Researcher: The target is a V-type ATPase 116kDa subunit family protein from Micromonospora.

Target sequence: MEEIAFPVLVGAALVEGVKFTYSQLGLFLERRRLSRQGEQPSTPEDLEIPSSIEVNGPLQLRDDVVEQHESEIQILHSLLRVSQNYENLDGREPQLRIVLGKAKSILDAVYGQEFRFGNGDDATFKVQNRLEDVHGKAVGADMGVINHGGHAEVDNQVLRVHESGEFTGARIDRVG

Starting nanobody: EVQLVESGGGLVQAGGSLRLSCVASGITGGLIFMAWYRQPPGNERDWVATIFQTITDYADSVKGRFTVSRDNAKNTLYLQMNSLEPEDTATYYCWDLDRRIWGQGTLVTVSS

Modelled complex:
């Protein structure tokens, strides 16, 4: 199973990403319904994008990509709908992130652009540490995975590391 | 090679029940993102139900009457269909989202 790890998306930012993505998948399904009826759907004039979501280029909805992925869109739209009933995510956050990640991949493909959830600040992990005396083992930042396009900034200010101490500025298991 | 095989279809009277099965063969890693679709005679395939881990959802037309479930030990997806109506007559298919494969279908006919 492919998993897409977002930078720390919590609370409102995650909810906004889910709502936006759910709305877009709904639009795609409606466009498919109209097309099957022989109608030409209107091109949306301006896409309303929440402030927590960024794109770096023109958006052009590709109906051929929607058609190619219609079955997946139906499933993911259903799962996002159910997931929106969870206030504070109630322990289902990992499942929701998987669904959102798969749906976002389709969203990016349909528009030919990468949507970045959680605005620029949420896409960058910023860690500040100020330590005076280190006697044991200390790690300034321990990061599992930095996804493609993610950034990390670690600023450590350590005055003294004693003979029994050890300080590691940052540890990253995997980038990409 | 991974294959999905549906079974359990047949002729049933309105108001009756059927349980459909979708057995996966050649699979490792289980049935994670699964759905049931149906194709009424002369019509396009319609979504029926979705299951992902513990999350399920249903088309409005079957909500309350159909239940999707899964048995990981048997690599089998189920669709319990109760209170069947003639409008439920269709060929029922299972779909694996991650593997992008359909089963071959099983015919359900609901007579008045």
């Amino acid at each position: 199973m492919e998993e897409i790890a977002f930078p720390v998306l919590v609370g409102a930012a995650l909810v906004e990403g889910v709502k936006f993505t759910y709305s877009q998948l709904g639009l795609f399904l409606e466009r498919r319904r109209l097309s099957r009826q022989g109608e030409q759907p209107s091109t949306p004039e301006d896409l309303e994008i929440p402030s927590s979501i960024e794109v770096n280029g023109p958006l052009q909805l590709r109906d051929d990509v929607v058609e190619q992925h219609e079955s997946e869109i139906q499933i993911l739209h259903s799962l996002l709908r159910v997931s929106q009933n969870y206030e504070n995510l109630d322990g289902r956050e990992p499942q929701l992130r998987i669904v959102l990640g798969k749906a976002k991949s389709i969203l990016d493909a349909v528009y030919g652009q990468e949507f970045r959830f959680g605005n620029g600040d949420d896409a960058t992990f910023k860690v500040q540490n100020r330590l005076e005396d280190v006697h044991g083992k200390a790690v300034g930042a321990d990061m599992g995975v930095i996804n493609h396009g993610g950034h990390a900034e670690v600023d450590n200010q350590v005055l003294r590391v004693h003979e029994s101490g050890e300080f590691t500025g940052a540890r990253i298991d995997r980038v990409g | 090679e991974v294959q999905l095989v549906e079974s359990g279809g047949g002729l049933v009277q309105a108001g009756g029940s059927l349980r459909l099965s979708c057995v996966a063969s050649g699979i490792t890693g289980g049935l994670i993102f699964m759905a049931w679709y149906r194709q009424p005679p002369g019509n396009e395939r319609d979504w029926v139900a979705t299951i992902f881990q513990t999350i399920t959802d249903y088309a409005d037309s079957v909500k309350g009457r159909f239940t999707v479930s899964r048995d990981n030990a048997k690599n089998t997806l189920y669709l319990q269909m109760n209170s069947l109506e003639p409008e439920d007559t269709a060929t029922y298919y299972c779909w694996d989202l991650d593997r992008r494969i359909w089963g071959q279908g099983t015919l359900v006919t609901v007579s008045s």

Modeller: Every structure and outcome here comes from a computed prediction of the interface, not a measurement.

Researcher: Numbering sequentially along each chain, binder T50 in CDR2 rests against target I75 and L79. Does T to D at position 50 improve binding?

Modeller: No, a regression is predicted. D50 keeps target I75 and hydrogen-bonds to S78, but loses L79. A charge probably suits these hydrophobic surroundings poorly. The starting design remains the reference.

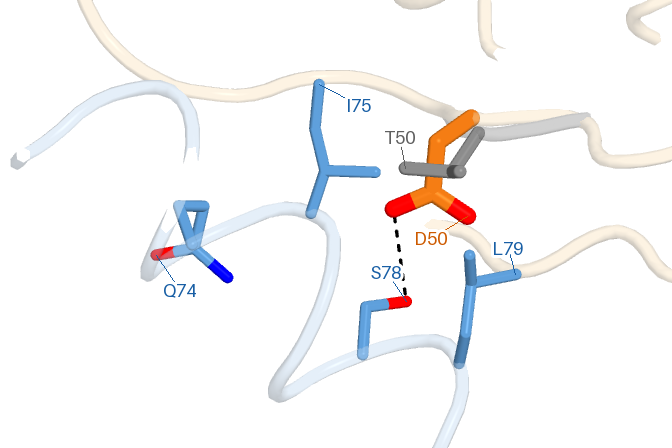
T to D at position 50, old side chain gray and new orange, with target Q74, I75, S78 and L79 in blue. Here and below, any dashes link polar atoms that lie close in one sampled model; the text follows the consensus of the predictions, so the two can differ.

Researcher: Binder F33 in CDR1 touches target L79 and K102. True or false: F to L at position 33 weakens binding.

Modeller: False; predicted binding improves. L33 keeps both contacts and adds target I75, suggesting that leucine fits this helix better. This mutant becomes the reference.

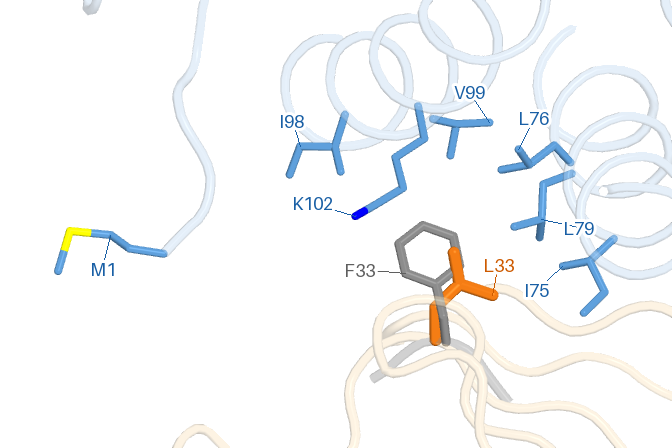
F to L at position 33, with target I75, L79 and K102.

Researcher: In CDR2, F52 contacts target L79, Q95, I98 and V99, while T56 grazes target V82. Would F to W at position 52 with T to N at position 56 loosen the hold?

Modeller: Yes, the modelled hold loosens greatly, and no reliable placement emerges. Tryptophan may be too bulky, but either substitution could be responsible.

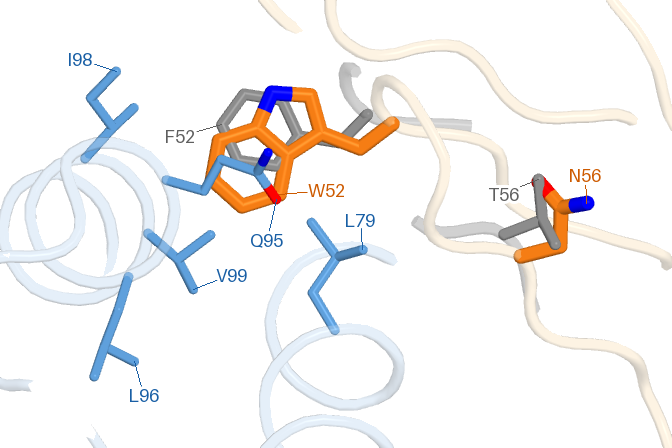
F to W at position 52 and T to N at position 56, with target L79, Q95, I98 and V99.

Researcher: Binder D98 in CDR3 forms a salt bridge with target K102. Would D to V at position 98 leave binding unaffected?

Modeller: No, predicted binding rises. V98 lies against target I98, and binder I32, L33 and F52 gain target Q95, V99 and L96 respectively, though some other contacts lapse. Nonpolar packing seems worth more here than the salt bridge. This is the new reference.

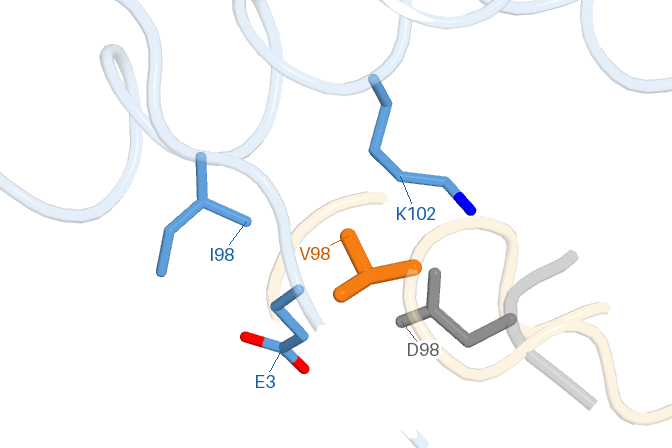
D to V at position 98, with target I98 and K102.

Researcher: Binder Q53 in CDR2 hydrogen-bonds to target E93 and Q95; binder W95 in CDR3 meets target E72 and I75. Is Q to R at position 53 with W to Y at position 95 favourable or unfavourable?

Modeller: Neither; the prediction is neutral. R53 forms a salt bridge with target E93, and Y95 retains target I75. Gains may offset losses. Neither substitution is kept.

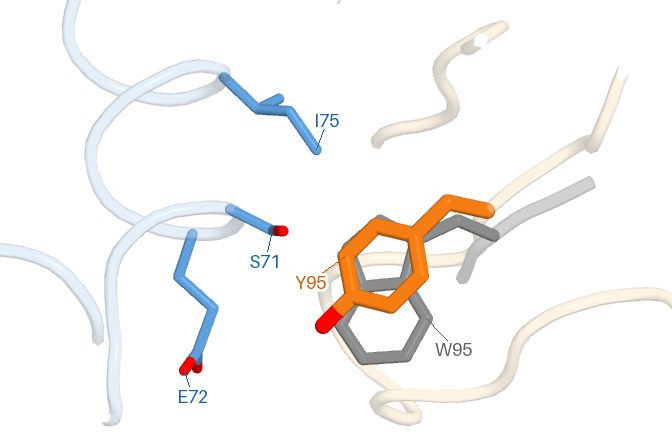
W to Y at position 95, with target S71, E72 and I75.

Researcher: Binder V98 touches target I98. In which direction does V to P at position 98 push binding?

Modeller: Sharply downward in the prediction, leaving no trustworthy bound structure. Proline restricts the backbone and lacks an amide hydrogen, so it may distort CDR3.

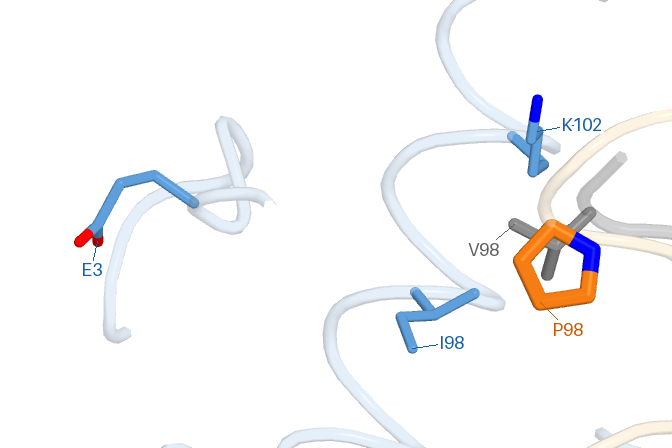
V to P at position 98, with target I98 and K102.

Researcher: Binder A35 in CDR1 contacts target I75; binder L97 in CDR3 contacts target E72, I75, L76 and K102. Is A to G at position 35 with L to A at position 97 an improvement?

Modeller: Yes, a predicted improvement, and both enter the reference. A97 touches only target I75, which G35 scarcely reaches. The contacts don't explain the gain. Smaller residues might let the helix settle more comfortably, but neither can be credited alone.

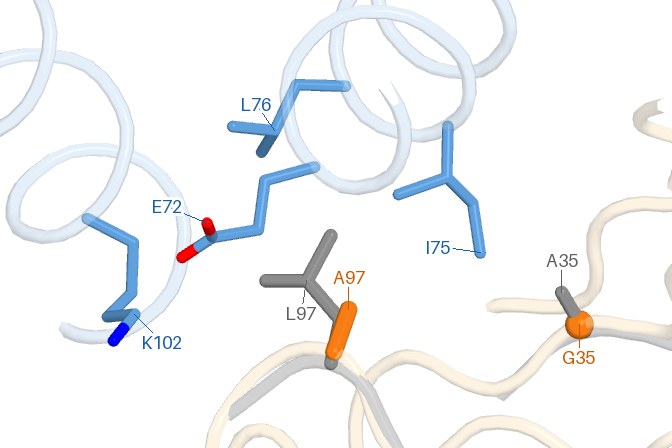
A to G at position 35 and L to A at position 97, with target E72, I75, L76 and K102.

Researcher: Binder F52 now sits against target L79, Q95, L96 and V99. True or false: with F to I at position 52, binding falls below the reference.

Modeller: True, it is expected to bind far less well. I52 keeps target L79 and Q95 but loses L96 and V99. The phenyl ring probably spans the two helices better than isoleucine can.

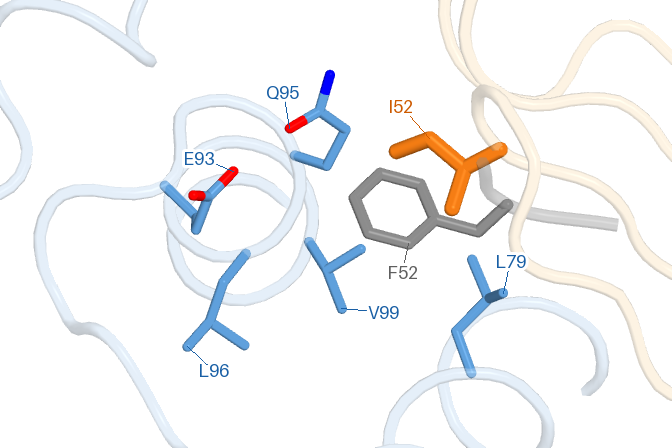
F to I at position 52, with target L79, Q95, L96 and V99.

Researcher: Binder T50 now touches target I75 and hydrogen-bonds to S78. Would you expect T to Y at position 50 to loosen the hold?

Modeller: Yes, severely, according to the prediction. The binder cannot be placed with confidence, perhaps because tyrosine has no room against the helix.

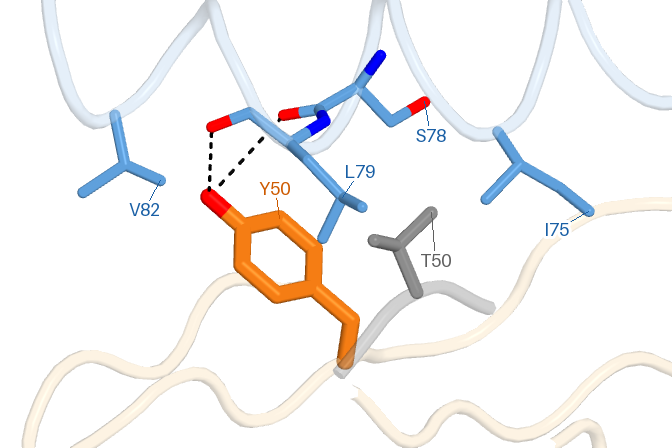
T to Y at position 50, with target I75, S78, L79 and V82.

Researcher: Binder L33 now nestles against target I75, L76 and V99. Would L to T at position 33 leave binding unaffected?

Modeller: No, computed binding drops steeply, with no dependable arrangement of the pair. Threonine is probably too short and polar for this hydrophobic patch.

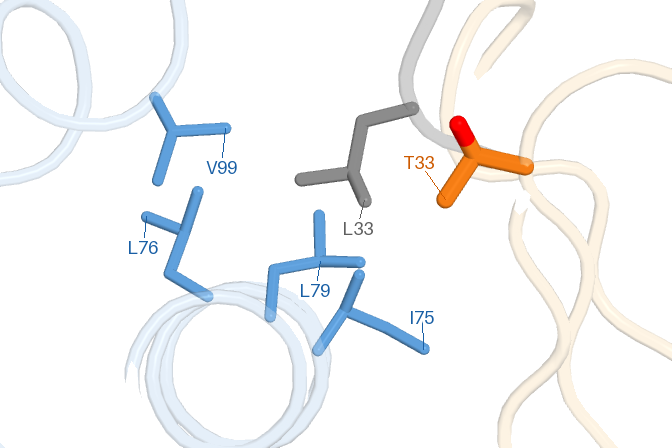
L to T at position 33, with target I75, L76, L79 and V99.

Researcher: In CDR1, I32 touches target Q95 and I98. In CDR2, D57 hydrogen-bonds to target S78, touches V82 and forms a salt bridge with R81. Is I to V at position 32 with D to E at position 57 favourable or unfavourable?

Modeller: Strongly unfavourable, as modelled. V32 makes no stable contact, and E57 keeps the salt bridge but loses the hydrogen bond. Side-chain length may matter at either position or both.

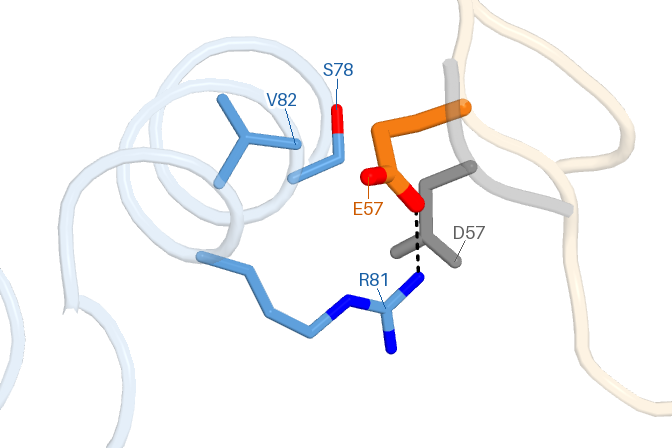
D to E at position 57, with target S78, R81 and V82.

Researcher: L to F at position 33 restores the original residue where leucine meets target I75, L76 and V99. Which way does binding move?

Modeller: Far downward in the prediction, without a convincing bound structure. Phenylalanine is accommodated in the starting design, so the substitutions since adopted at 35, 97 and 98 may alter the space available.

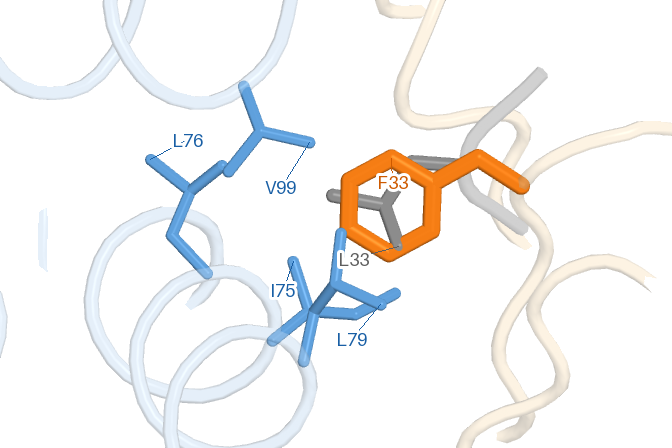
L to F at position 33, with target I75, L76, L79 and V99.

Researcher: Binder L31 in CDR1 brushes target Q95, and binder F52 contacts target L79, Q95, L96 and V99. Does L to F at position 31 with F to I at position 52 improve binding?

Modeller: No, a large regression is predicted. F31 finds no lasting contact, while I52 gains target I98 but loses L96 and V99. Isoleucine alone also fares far worse, making it the likely cause.

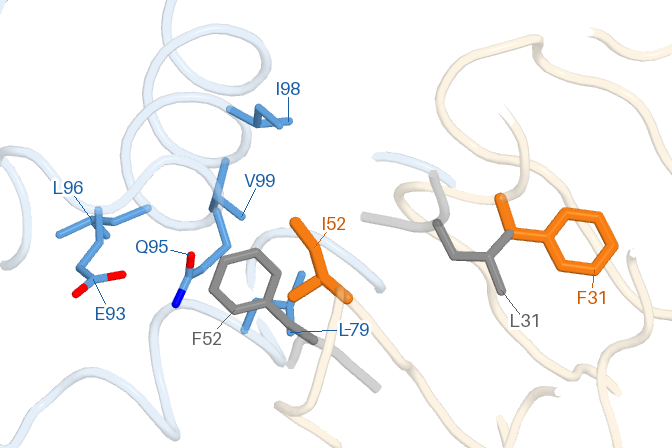
L to F at position 31 and F to I at position 52, with target L79, Q95, L96, I98 and V99.

Researcher: Binder I32 meets target Q95 and I98; binder L33 meets target I75, L76 and V99. True or false: I to S at position 32 with L to Y at position 33 weakens binding.

Modeller: True, modelled binding is weaker. S32 has no consistent contact. Y33 hydrogen-bonds to target E72 and touches I75 and K102, leaving L76 and V99. The polar gain probably fails to repay the pair's lost hydrophobic packing.

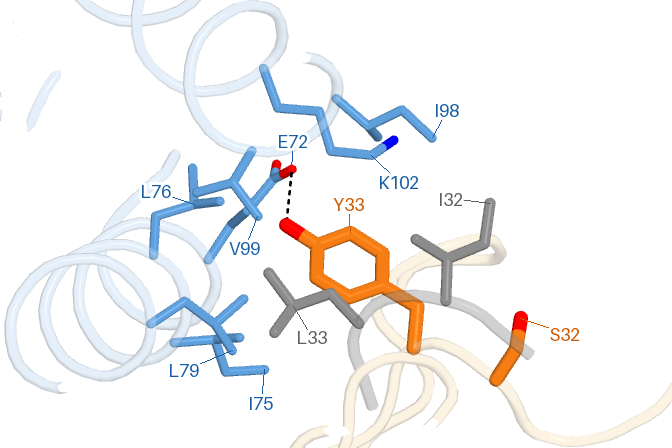
I to S at position 32 and L to Y at position 33, with target E72, I75, I98 and K102.

Researcher: Binder R99 in CDR3 only skims target M1. Would R to K at position 99 leave binding unaffected?

Modeller: Yes, essentially unaffected in the prediction. K99 keeps the charge and merely brushes target M1 and E3, suggesting a peripheral position. The reference retains arginine.

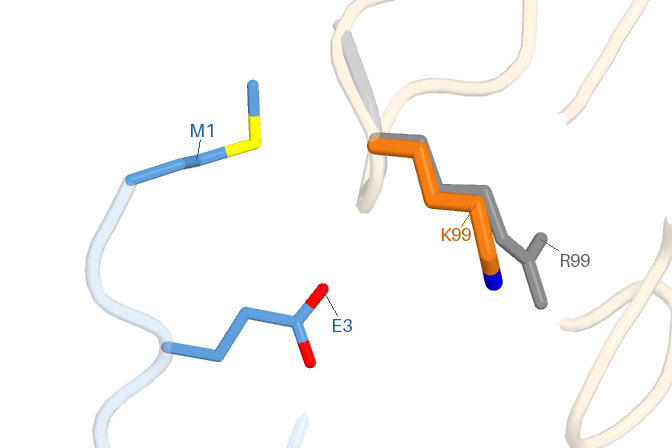
R to K at position 99, with target M1 and E3.

Researcher: Binder D57 engages target S78, R81 and V82, and binder A97 touches target I75. Is D to Q at position 57 with A to N at position 97 favourable or unfavourable?

Modeller: It is predicted to be highly unfavourable, with no credible placement. Glutamine lacks the charge for a salt bridge to target R81, and asparagine brings polarity beside target I75; either could be responsible.

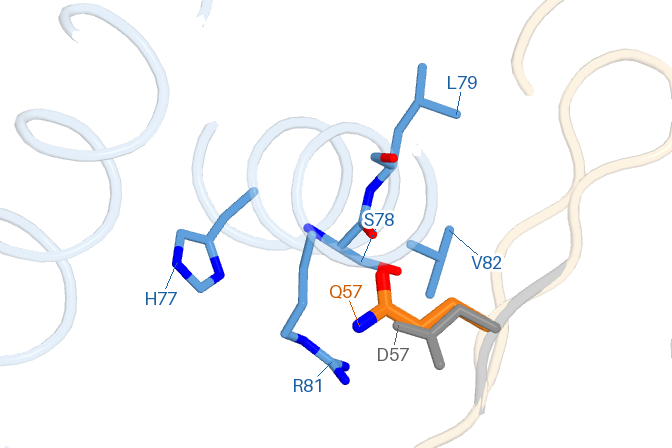
D to Q at position 57, overlaid on the reference's pose, with target S78, R81 and V82.

Researcher: Which design is best overall?

Modeller: The one combining F to L at position 33, A to G at position 35, L to A at position 97 and D to V at position 98. Its predicted binding is far better than the starting design's, with a confidently modelled interface.

Final sequence: EVQLVESGGGLVQAGGSLRLSCVASGITGGLILMGWYRQPPGNERDWVATIFQTITDYADSVKGRFTVSRDNAKNTLYLQMNSLEPEDTATYYCWDAVRRIWGQGTLVTVSS

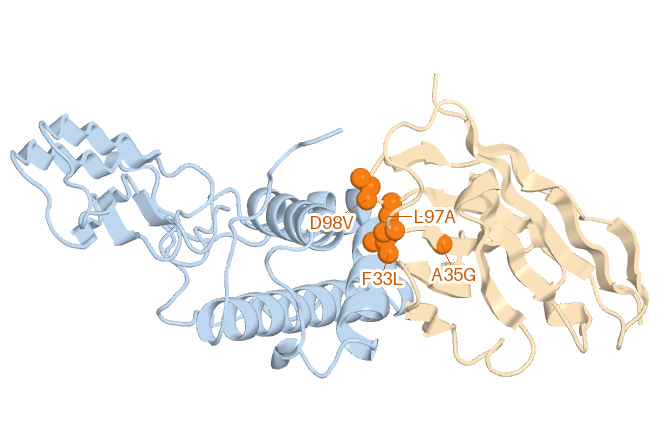
The final complex, target pale blue and binder pale orange, with side chains differing from the start as orange spheres.

Researcher: What does this target want from a binder?

Modeller: The predictions favour closely fitted nonpolar side chains over the target's helical patch of I75, L76, L79, L96, I98 and V99. On the binder, that means leucine at 33, phenylalanine at 52 and valine rather than aspartate at 98. Small residues at 35 and 97 are favoured as a pair.

Around that patch, binder T50 and D57 hydrogen-bond to target S78, D57 pairs with target R81, and binder I32 covers target Q95 and I98, though support for I32 and D57 comes only from double mutants. Framework Y37, W47 and W102 line the target helix from S71 to S78, while binder E44 and R100 form salt bridges with target R36 and E72; their importance is untested.

The predictions argue against aspartate or tyrosine at 50, isoleucine at 52, proline at 98, and threonine or phenylalanine at 33. Fit appears to matter more than simply adding contacts.